Biochemist: The target is an ArsR family transcriptional regulator from Halobacteria: MSETDTGAADAGPFAEQQRLFTLLSQDTRHLIIQELLGHPAHLMSLAELEYMTGKSQAAIKDQLETLIDAGLLARYTYDPSEGTRDLPSQFYGFTEQGVEVLHDYKYLRGLPVARALYENTRKTEKIERHESAPRPELPDGVADALEFDEPDLDAVDGGTNR

The starting binder is a nanobody, numbered sequentially along its chain: QVQLVESGGGLVQAGGSLRLSCAASGFISSNYVAWWYRQAPGKEREWVAAIRGINGNTWYADSVKGRFTISRDNAKNTVYLQMNSLKPEDTAVYYCNVQDYISGRASKNYWGQGTQVTVSA

Here is the predicted structure of the unmutated complex.
Amino acid sequence: MSETDTGAADAGPFAEQQRLFTLLSQDTRHLIIQELLGHPAHLMSLAELEYMTGKSQAAIKDQLETLIDAGLLARYTYDPSEGTRDLPSQFYGFTEQGVEVLHDYKYLRGLPVARALYENTRKTEKIERHESAPRPELPDGVADALEFDEPDLDAVDGGTNR
Amino acid sequence: QVQLVESGGGLVQAGGSLRLSCAASGFISSNYVAWWYRQAPGKEREWVAAIRGINGNTWYADSVKGRFTISRDNAKNTVYLQMNSLKPEDTAVYYCNVQDYISGRASKNYWGQGTQVTVSA
Repeated sequence: MSETDTGAADAGPFAEQQRLFTLLSQDTRHLIIQELLGHPAHLMSLAELEYMTGKSQAAIKDQLETLIDAGLLARYTYDPSEGTRDLPSQFYGFTEQGVEVLHDYKYLRGLPVARALYENTRKTEKIERHESAPRPELPDGVADALEFDEPDLDAVDGGTNR
Repeated sequence: QVQLVESGGGLVQAGGSLRLSCAASGFISSNYVAWWYRQAPGKEREWVAAIRGINGNTWYADSVKGRFTISRDNAKNTVYLQMNSLKPEDTAVYYCNVQDYISGRASKNYWGQGTQVTVSA
């Protein structure tokens, strides 16, 4: 009775790792995460995600719902933008659980590279306006986890230790 | 800590002009976005204009385009809202907000206490 479980009962930690790999490996979900990591506010509207990932709006919505249901992302609403025709009021970003998963899987070490890739992508006037649109603050735990030293133009290295 | 102080509000007749100022009392990085918001009695707060500090790009709500101009003076740590051709529906408390993108951090939000603008018919 003291030891009934070798493979089956211990599937929890290994099963959770497999679940997370499956969750994070899908092409569109991976791109969504990459763009959120690179975005200067780490909050993106649906239009921004559609443009930056190159995926259809339907595919983005489906994968956002999957990431939200898994607890990695949340929908953040900025109510003061209601009634402003050409600005978004709804944004997507990480939860505290989401940044913990990304930390555990070493995604957060890629923050400087993700930012550099985001900044080097050509953006339309609409996307630049969306990027600068007013939006809520992320929870402090999320914002702290995503903090890093931004590289300068002469010494982009991504290897800073904070 | 950063504190924002708005000034320049008051009573003005329709068609008149006012210039609002938002002065920061602490350090704000060059990578910020400054916003003007307003809230009329019984209504939800709404933004009206914004300026990005690092490049000076601006954008405006449709209700104020062509009438309001946002600008900045980084040497004075101050953002301005020039309001021309004022209408009674512009009557509101106007608030300054600054989103400061401190080196690799998502942002910090600072809010002023507001200044009243009243436009009479």

Where does it sit?

Structural biologist: Mainly along the target's helix and loop from Arg129 to Glu137, with CDR3 reaching its Pro40, Ala41 and the acidic stretch around Glu147. Every structure and binding effect here comes from a prediction model, not a laboratory test.

Biochemist: Binder Val33, in CDR1, grazes the target's Ser132. With V33N, would the binder hold on more firmly?

Structural biologist: Yes, more firmly, by prediction. Asn33 packs against Ser132, and a polar amide plausibly suits that hydroxyl better, although two hydrogen bonds elsewhere disappear. This mutant becomes the running best.

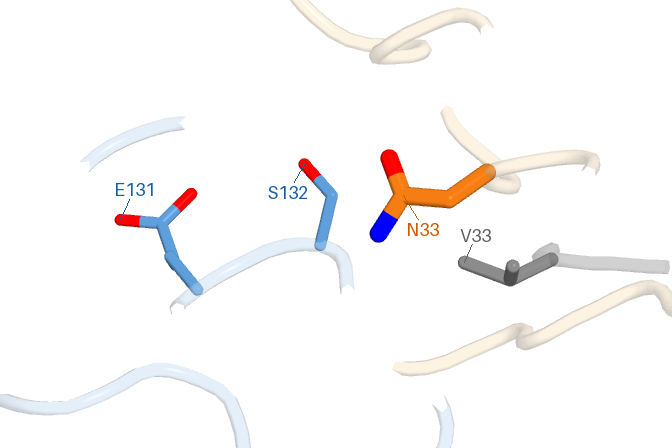
V33N beside target Glu131 and Ser132, with the old side chain gray, the new one orange and target residues blue. Throughout, dashed lines are the polar contacts of just the one model drawn; the text follows the consensus of the predictions, so the two can differ.

Biochemist: Ser103, in CDR3, just brushes the target's Glu150. Is S103Y harmful or helpful?

Structural biologist: Helpful, in the model, so it stays. Tyr103 lies against target Arg115, Phe148, Glu150 and Pro151, probably covering surface that serine is too short to reach.

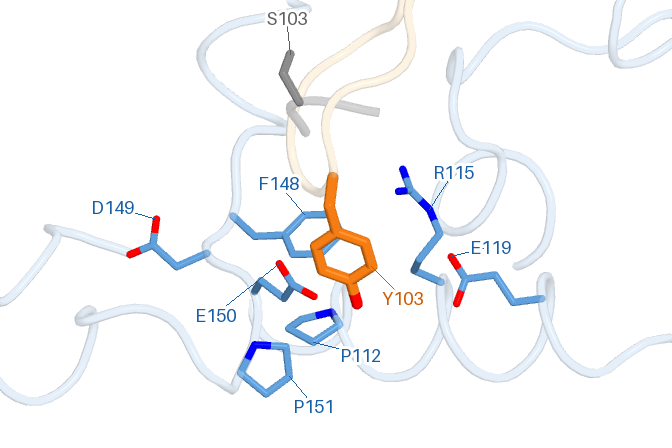
S103Y with target Arg115, Phe148, Glu150 and Pro151.

Biochemist: Ser107, in CDR3, touches the target's Ala41 and makes a backbone hydrogen bond with its Pro40. How do you rate S107A?

Structural biologist: Neutral, most likely, on the prediction. Alanine keeps both contacts, so the hydroxyl seems dispensable. The running best is unchanged.

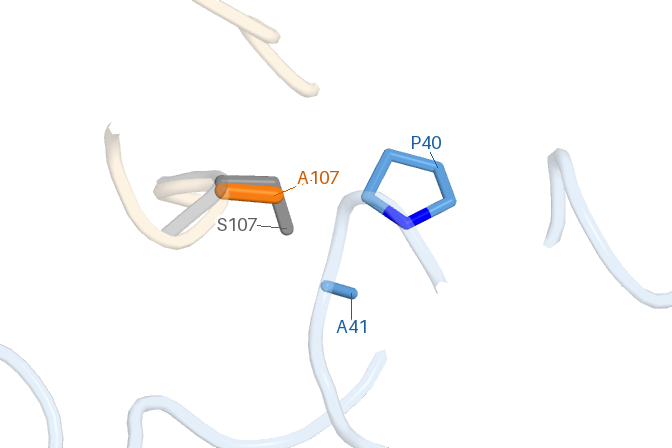
S107A with target Pro40 and Ala41.

Biochemist: Does S107G, at that same serine, strengthen or weaken the complex?

Structural biologist: It is predicted to weaken it greatly. Gly107 hardly reaches Pro40 or Ala41, and the backbone bond goes. Serine and alanine share a beta carbon, which probably supplies packing and restrains the loop.

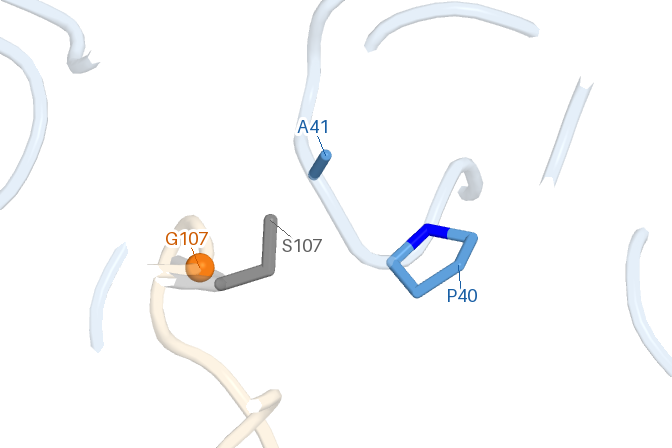
S107G with target Pro40 and Ala41.

Biochemist: Asn97, at the base of CDR3, rests on the target's Pro134. Would N97D give a firmer hold?

Structural biologist: No, a far weaker one is predicted, with no reliable placement of the binder. Pressing a charge against proline may cost water contacts that nothing replaces.

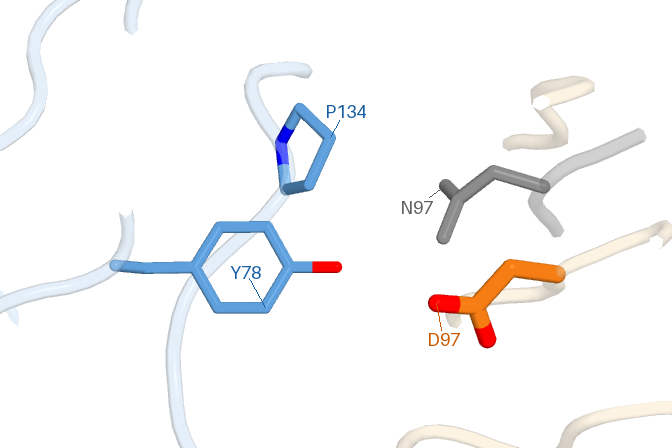
N97D with target Tyr78 and Pro134.

Biochemist: Ala106, in CDR3, skims the target's Pro40, His42 and Ala143. Does A106F harm or help?

Structural biologist: It does great harm in the model, which finds no convincing arrangement. The ring may not fit, so a light contact need not mean spare room.

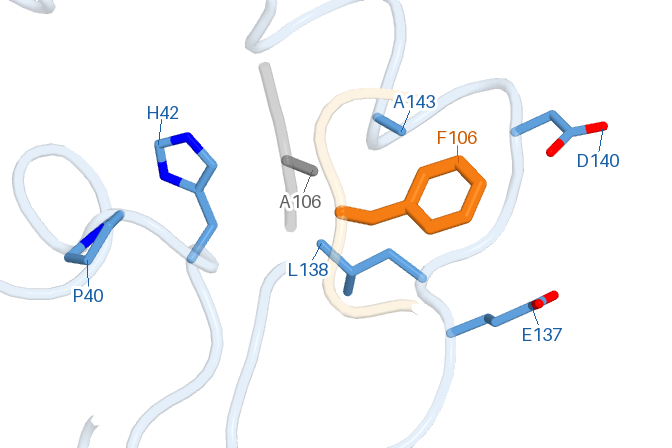
A106F with target Pro40, His42 and Ala143.

Biochemist: Arg105, in CDR3, forms a salt bridge with the target's Glu147 and a hydrogen bond to its Phe148 backbone. Your rating for R105Y?

Structural biologist: Very harmful, most likely, and the predicted docking becomes uncertain. Tyrosine lacks the positive charge that presumably suits this acidic loop.

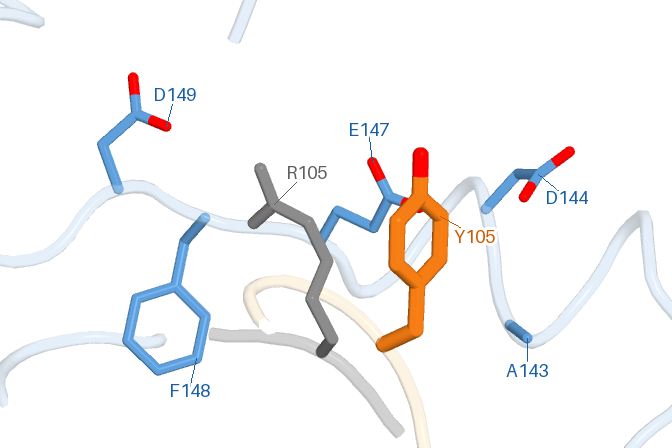
R105Y laid onto the earlier pose, with target Glu147, Phe148 and Asp149.

Biochemist: Arg52, in CDR2, forms salt bridges with the target's Glu128 and Glu131. Asn109, in CDR3, touches its Pro134 and bonds to its Arg135 backbone. Do R52H and N109D together strengthen or weaken the complex?

Structural biologist: They weaken it severely in the prediction, leaving no dependable pose. Histidine is shorter and mostly uncharged, while aspartate brings negative charge to an acidic target. Either could be responsible.

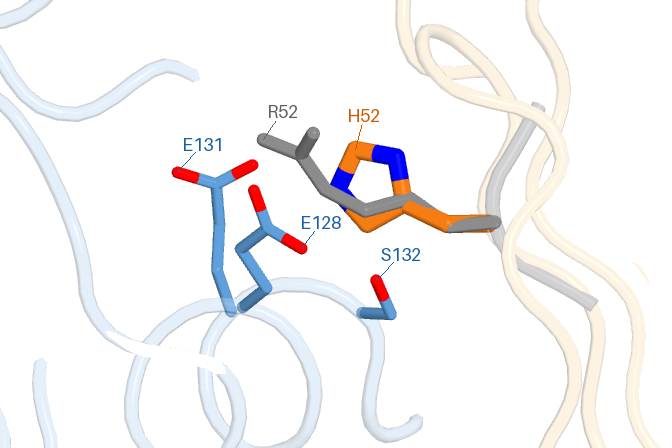
R52H laid onto the earlier pose, with target Glu128, Glu131 and Ser132.

Biochemist: Trp59, in CDR2, covers the target's Glu125, Glu128, Arg129 and Ser132, hydrogen bonding to Glu125. Would the binder grip more firmly with W59E?

Structural biologist: No, far less firmly, by prediction, and its position is unresolved. The edit removes a broad ring and puts an acid near two glutamates, which probably repel it.

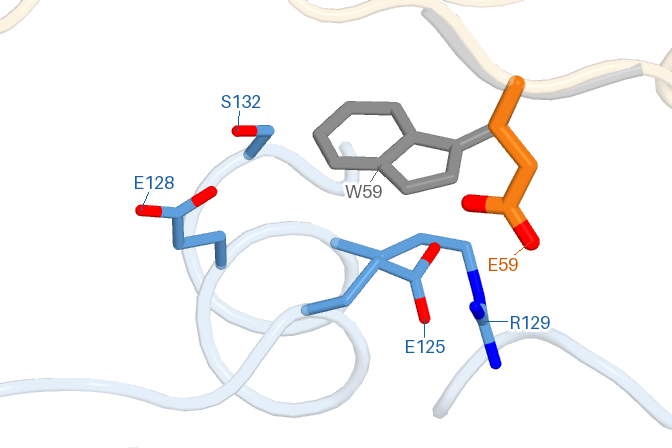
W59E laid onto the earlier pose, with target Glu125, Glu128, Arg129 and Ser132.

Biochemist: Returning to Trp59 and Asn109, is W59F with N109D harmful or helpful?

Structural biologist: Harmful, the model says. Phe59 keeps some packing but loses Ser132 and the bond to Glu125, while Asp109 only brushes target Tyr78, Pro134 and Arg135. Both positions give up contacts, so I cannot divide the blame.

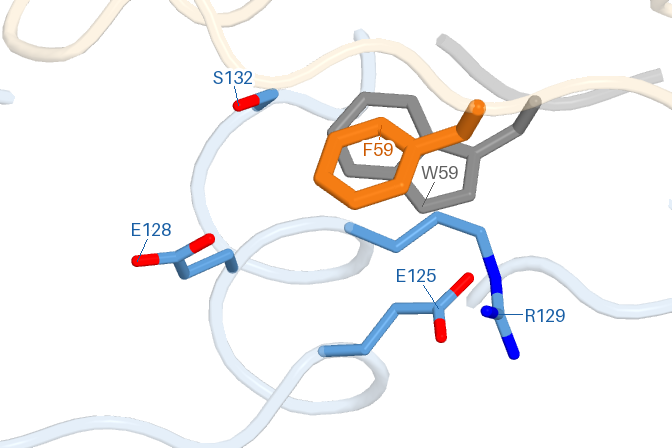
W59F with target Glu125, Glu128, Arg129 and Ser132.

Biochemist: Asn57, in CDR2, hydrogen bonds to the target's Glu128, and Asn109 still sits on its Pro134. Rate N57D with N109S.

Structural biologist: Most likely very harmful, with no trustworthy complex predicted. Asp57 could repel Glu128, and Ser109 may fall short of the Arg135 backbone. This mutant cannot separate the two.

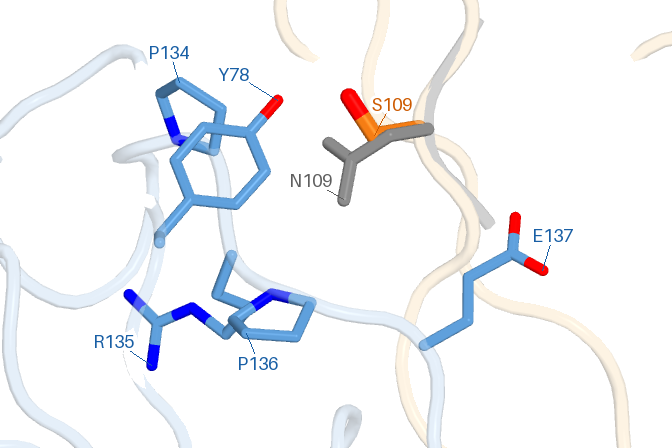
N109S laid onto the earlier pose, with target Tyr78, Pro134 and Arg135.

Biochemist: Does W59Y alone, on that same target helix, strengthen or weaken the complex?

Structural biologist: It weakens the modelled complex greatly. Tyr59 bonds to Glu128 instead of Glu125 and misses Ser132, and binder Gly104 loses its backbone bond to target Phe148. Tryptophan's larger ring and its NH seem to matter, though the contacts don't explain why tyrosine fares worse than the phenylalanine mutant.

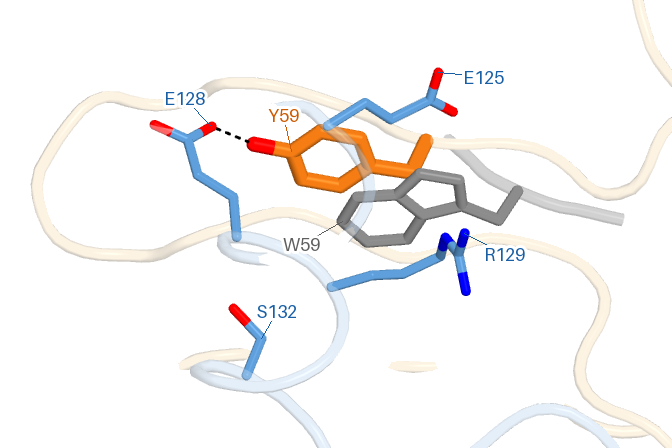
W59Y with target Glu125, Glu128, Arg129 and Ser132.

Biochemist: Ile102, in CDR3, has no lasting contact with the target. Would I102P tighten the hold?

Structural biologist: Yes, by prediction, and it joins the running best. Pro102 makes no steady contact either. Binder Tyr101 gains packing on target Ala41, and binder Gln99 shifts its bond from the Ala133 backbone to that of Arg135, though the Arg105 salt bridge goes. Proline may stiffen the loop in a useful shape.

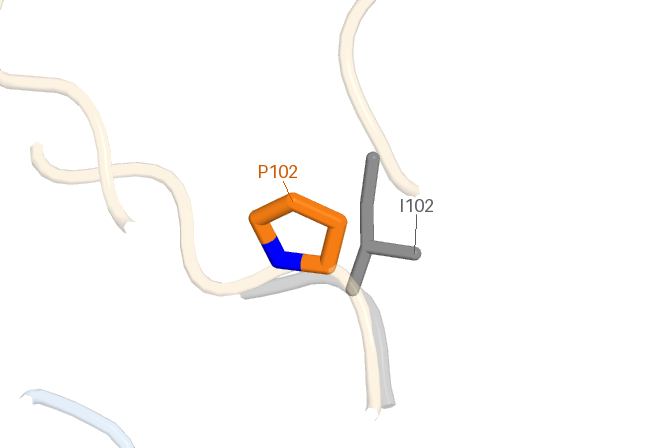
I102P, with no target residue close enough to draw.

Biochemist: Gly104, in CDR3, pairs backbone to backbone with the target's Phe148. Is G104W harmful or helpful?

Structural biologist: Very harmful, as modelled. That bond survives, but binder Gln99, Tyr101 and Tyr103 each lose a contact, despite new bonds elsewhere. The bulky ring perhaps distorts a turn that suits glycine.

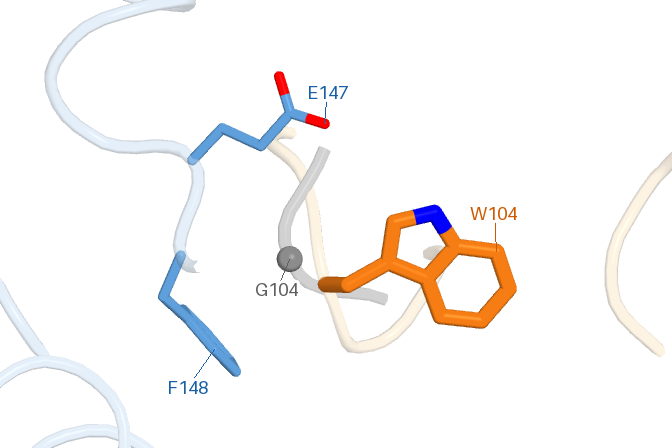
G104W with target Glu147 and Phe148.

Biochemist: Tyr103 now lies on the target's Arg115, Phe148 and Glu150, while Asn109 bonds to its Tyr78 and Glu137. How does Y103S with N109D rate?

Structural biologist: Very harmful, most likely, as the prediction settles on no clear pose. Reverting to serine presumably forfeits the earlier gain, but Asp109 near Glu137 may contribute too.

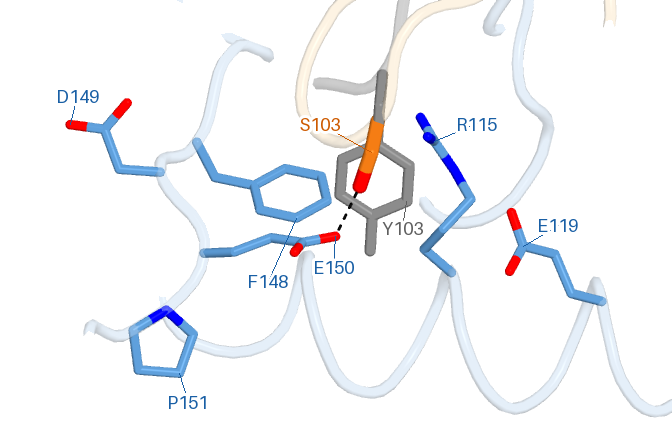
Y103S laid onto the earlier pose, with target Arg115, Phe148 and Glu150.

Biochemist: Ala34, in CDR1, makes no steady target contact, and Ser107 touches the target's Ala41. Does A34M with S107A strengthen or weaken the complex?

Structural biologist: It is predicted to strengthen it, and both edits are carried forward. Ala107 still touches Ala41, and Met34 stays off the target. Binder Asn33 gains a hydrogen bond to target Ser132, and binder Tyr101 packs on target Glu131. Methionine might brace CDR1 from within, but S107A was neutral only in an earlier background, so the credit is uncertain.

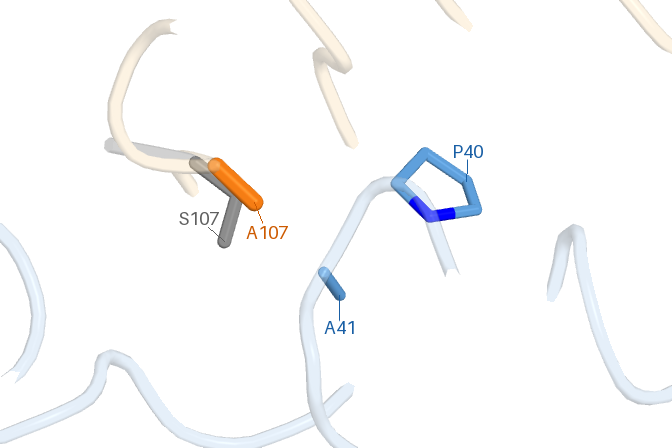
S107A with target Pro40 and Ala41.

Biochemist: Arg52 still bridges the target's Glu128 and Glu131. Would the binder hold more firmly with R52K?

Structural biologist: No, less firmly, in the model. Lys52 retains only the Glu131 salt bridge. Arginine's broad, charged tip seems able to span both acids, which lysine, and presumably histidine, cannot.

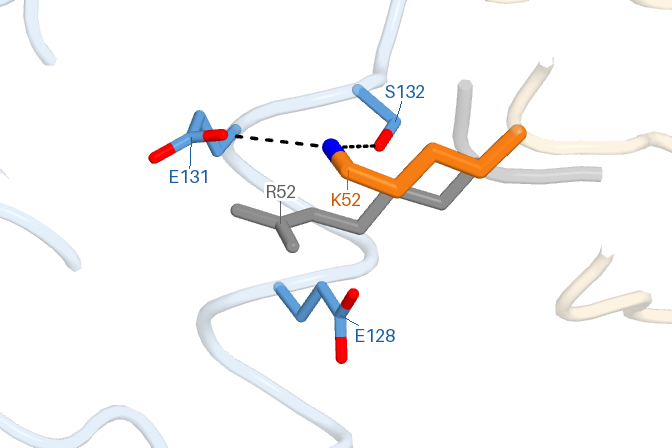
R52K with target Glu128, Glu131 and Ser132.

Biochemist: Asn57 still bonds to the target's Glu128. Is N57V harmful or helpful?

Structural biologist: Neither; it is predicted to be roughly neutral and is not kept. Val57 only grazes Glu128, and binder Asn55 loses its bond there too. Those bonds appear to be worth little, perhaps because water can replace them.

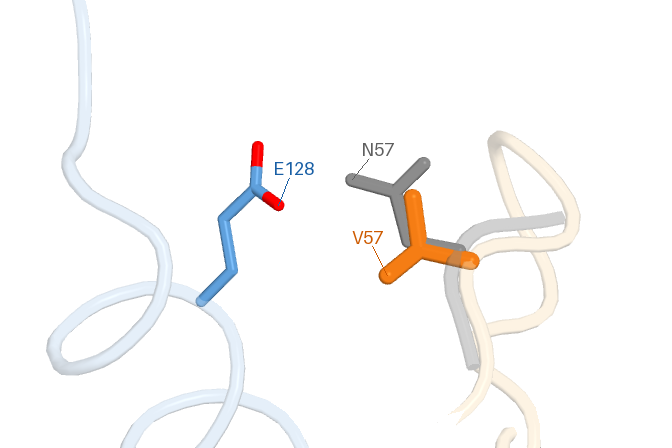
N57V with target Glu128.

Biochemist: Which design comes out best overall?

Structural biologist: The one carrying V33N, A34M, I102P, S103Y and S107A, with a confidently modelled interface and far better predicted binding than the start: QVQLVESGGGLVQAGGSLRLSCAASGFISSNYNMWWYRQAPGKEREWVAAIRGINGNTWYADSVKGRFTISRDNAKNTVYLQMNSLKPEDTAVYYCNVQDYPYGRAAKNYWGQGTQVTVSA

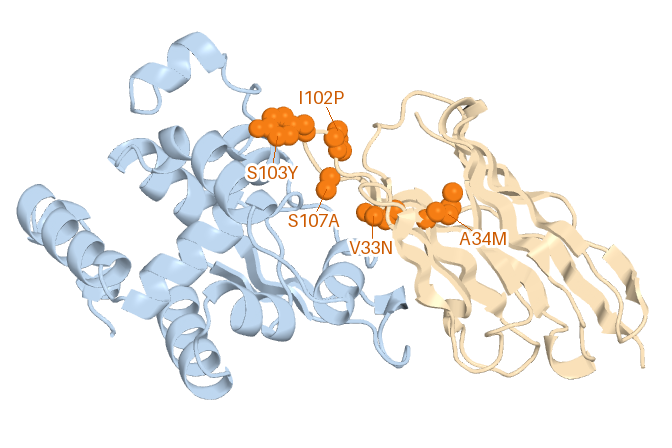
The final complex, with the target pale blue, the binder pale orange and side chains that differ from the start as orange spheres.

Biochemist: So what does this target want from a binder?

Structural biologist: Along the target's Glu125 to Ser132 helix, the predictions favor binder Trp59 for broad packing, Arg52 to span two glutamates and polar Asn33 against Ser132. In CDR3 they favor neutral Asn97 on target Pro134, aromatic Tyr103 on target Phe148 and Glu150, and positive Arg105 by the acidic loop. That CDR seems to need its shape preserved, with Pro102, Gly104, a small residue at 106, and alanine or serine at 107. Met34 may help indirectly, and Asn109 is safest kept, although no mutant changes it alone.

The predictions argue against bulky rings at 104 and 106, glycine at 107, smaller rings at 59 and added acids. Every mutant that introduces aspartate or glutamate against this acidic target fares worse in the model, though several carry a second edit.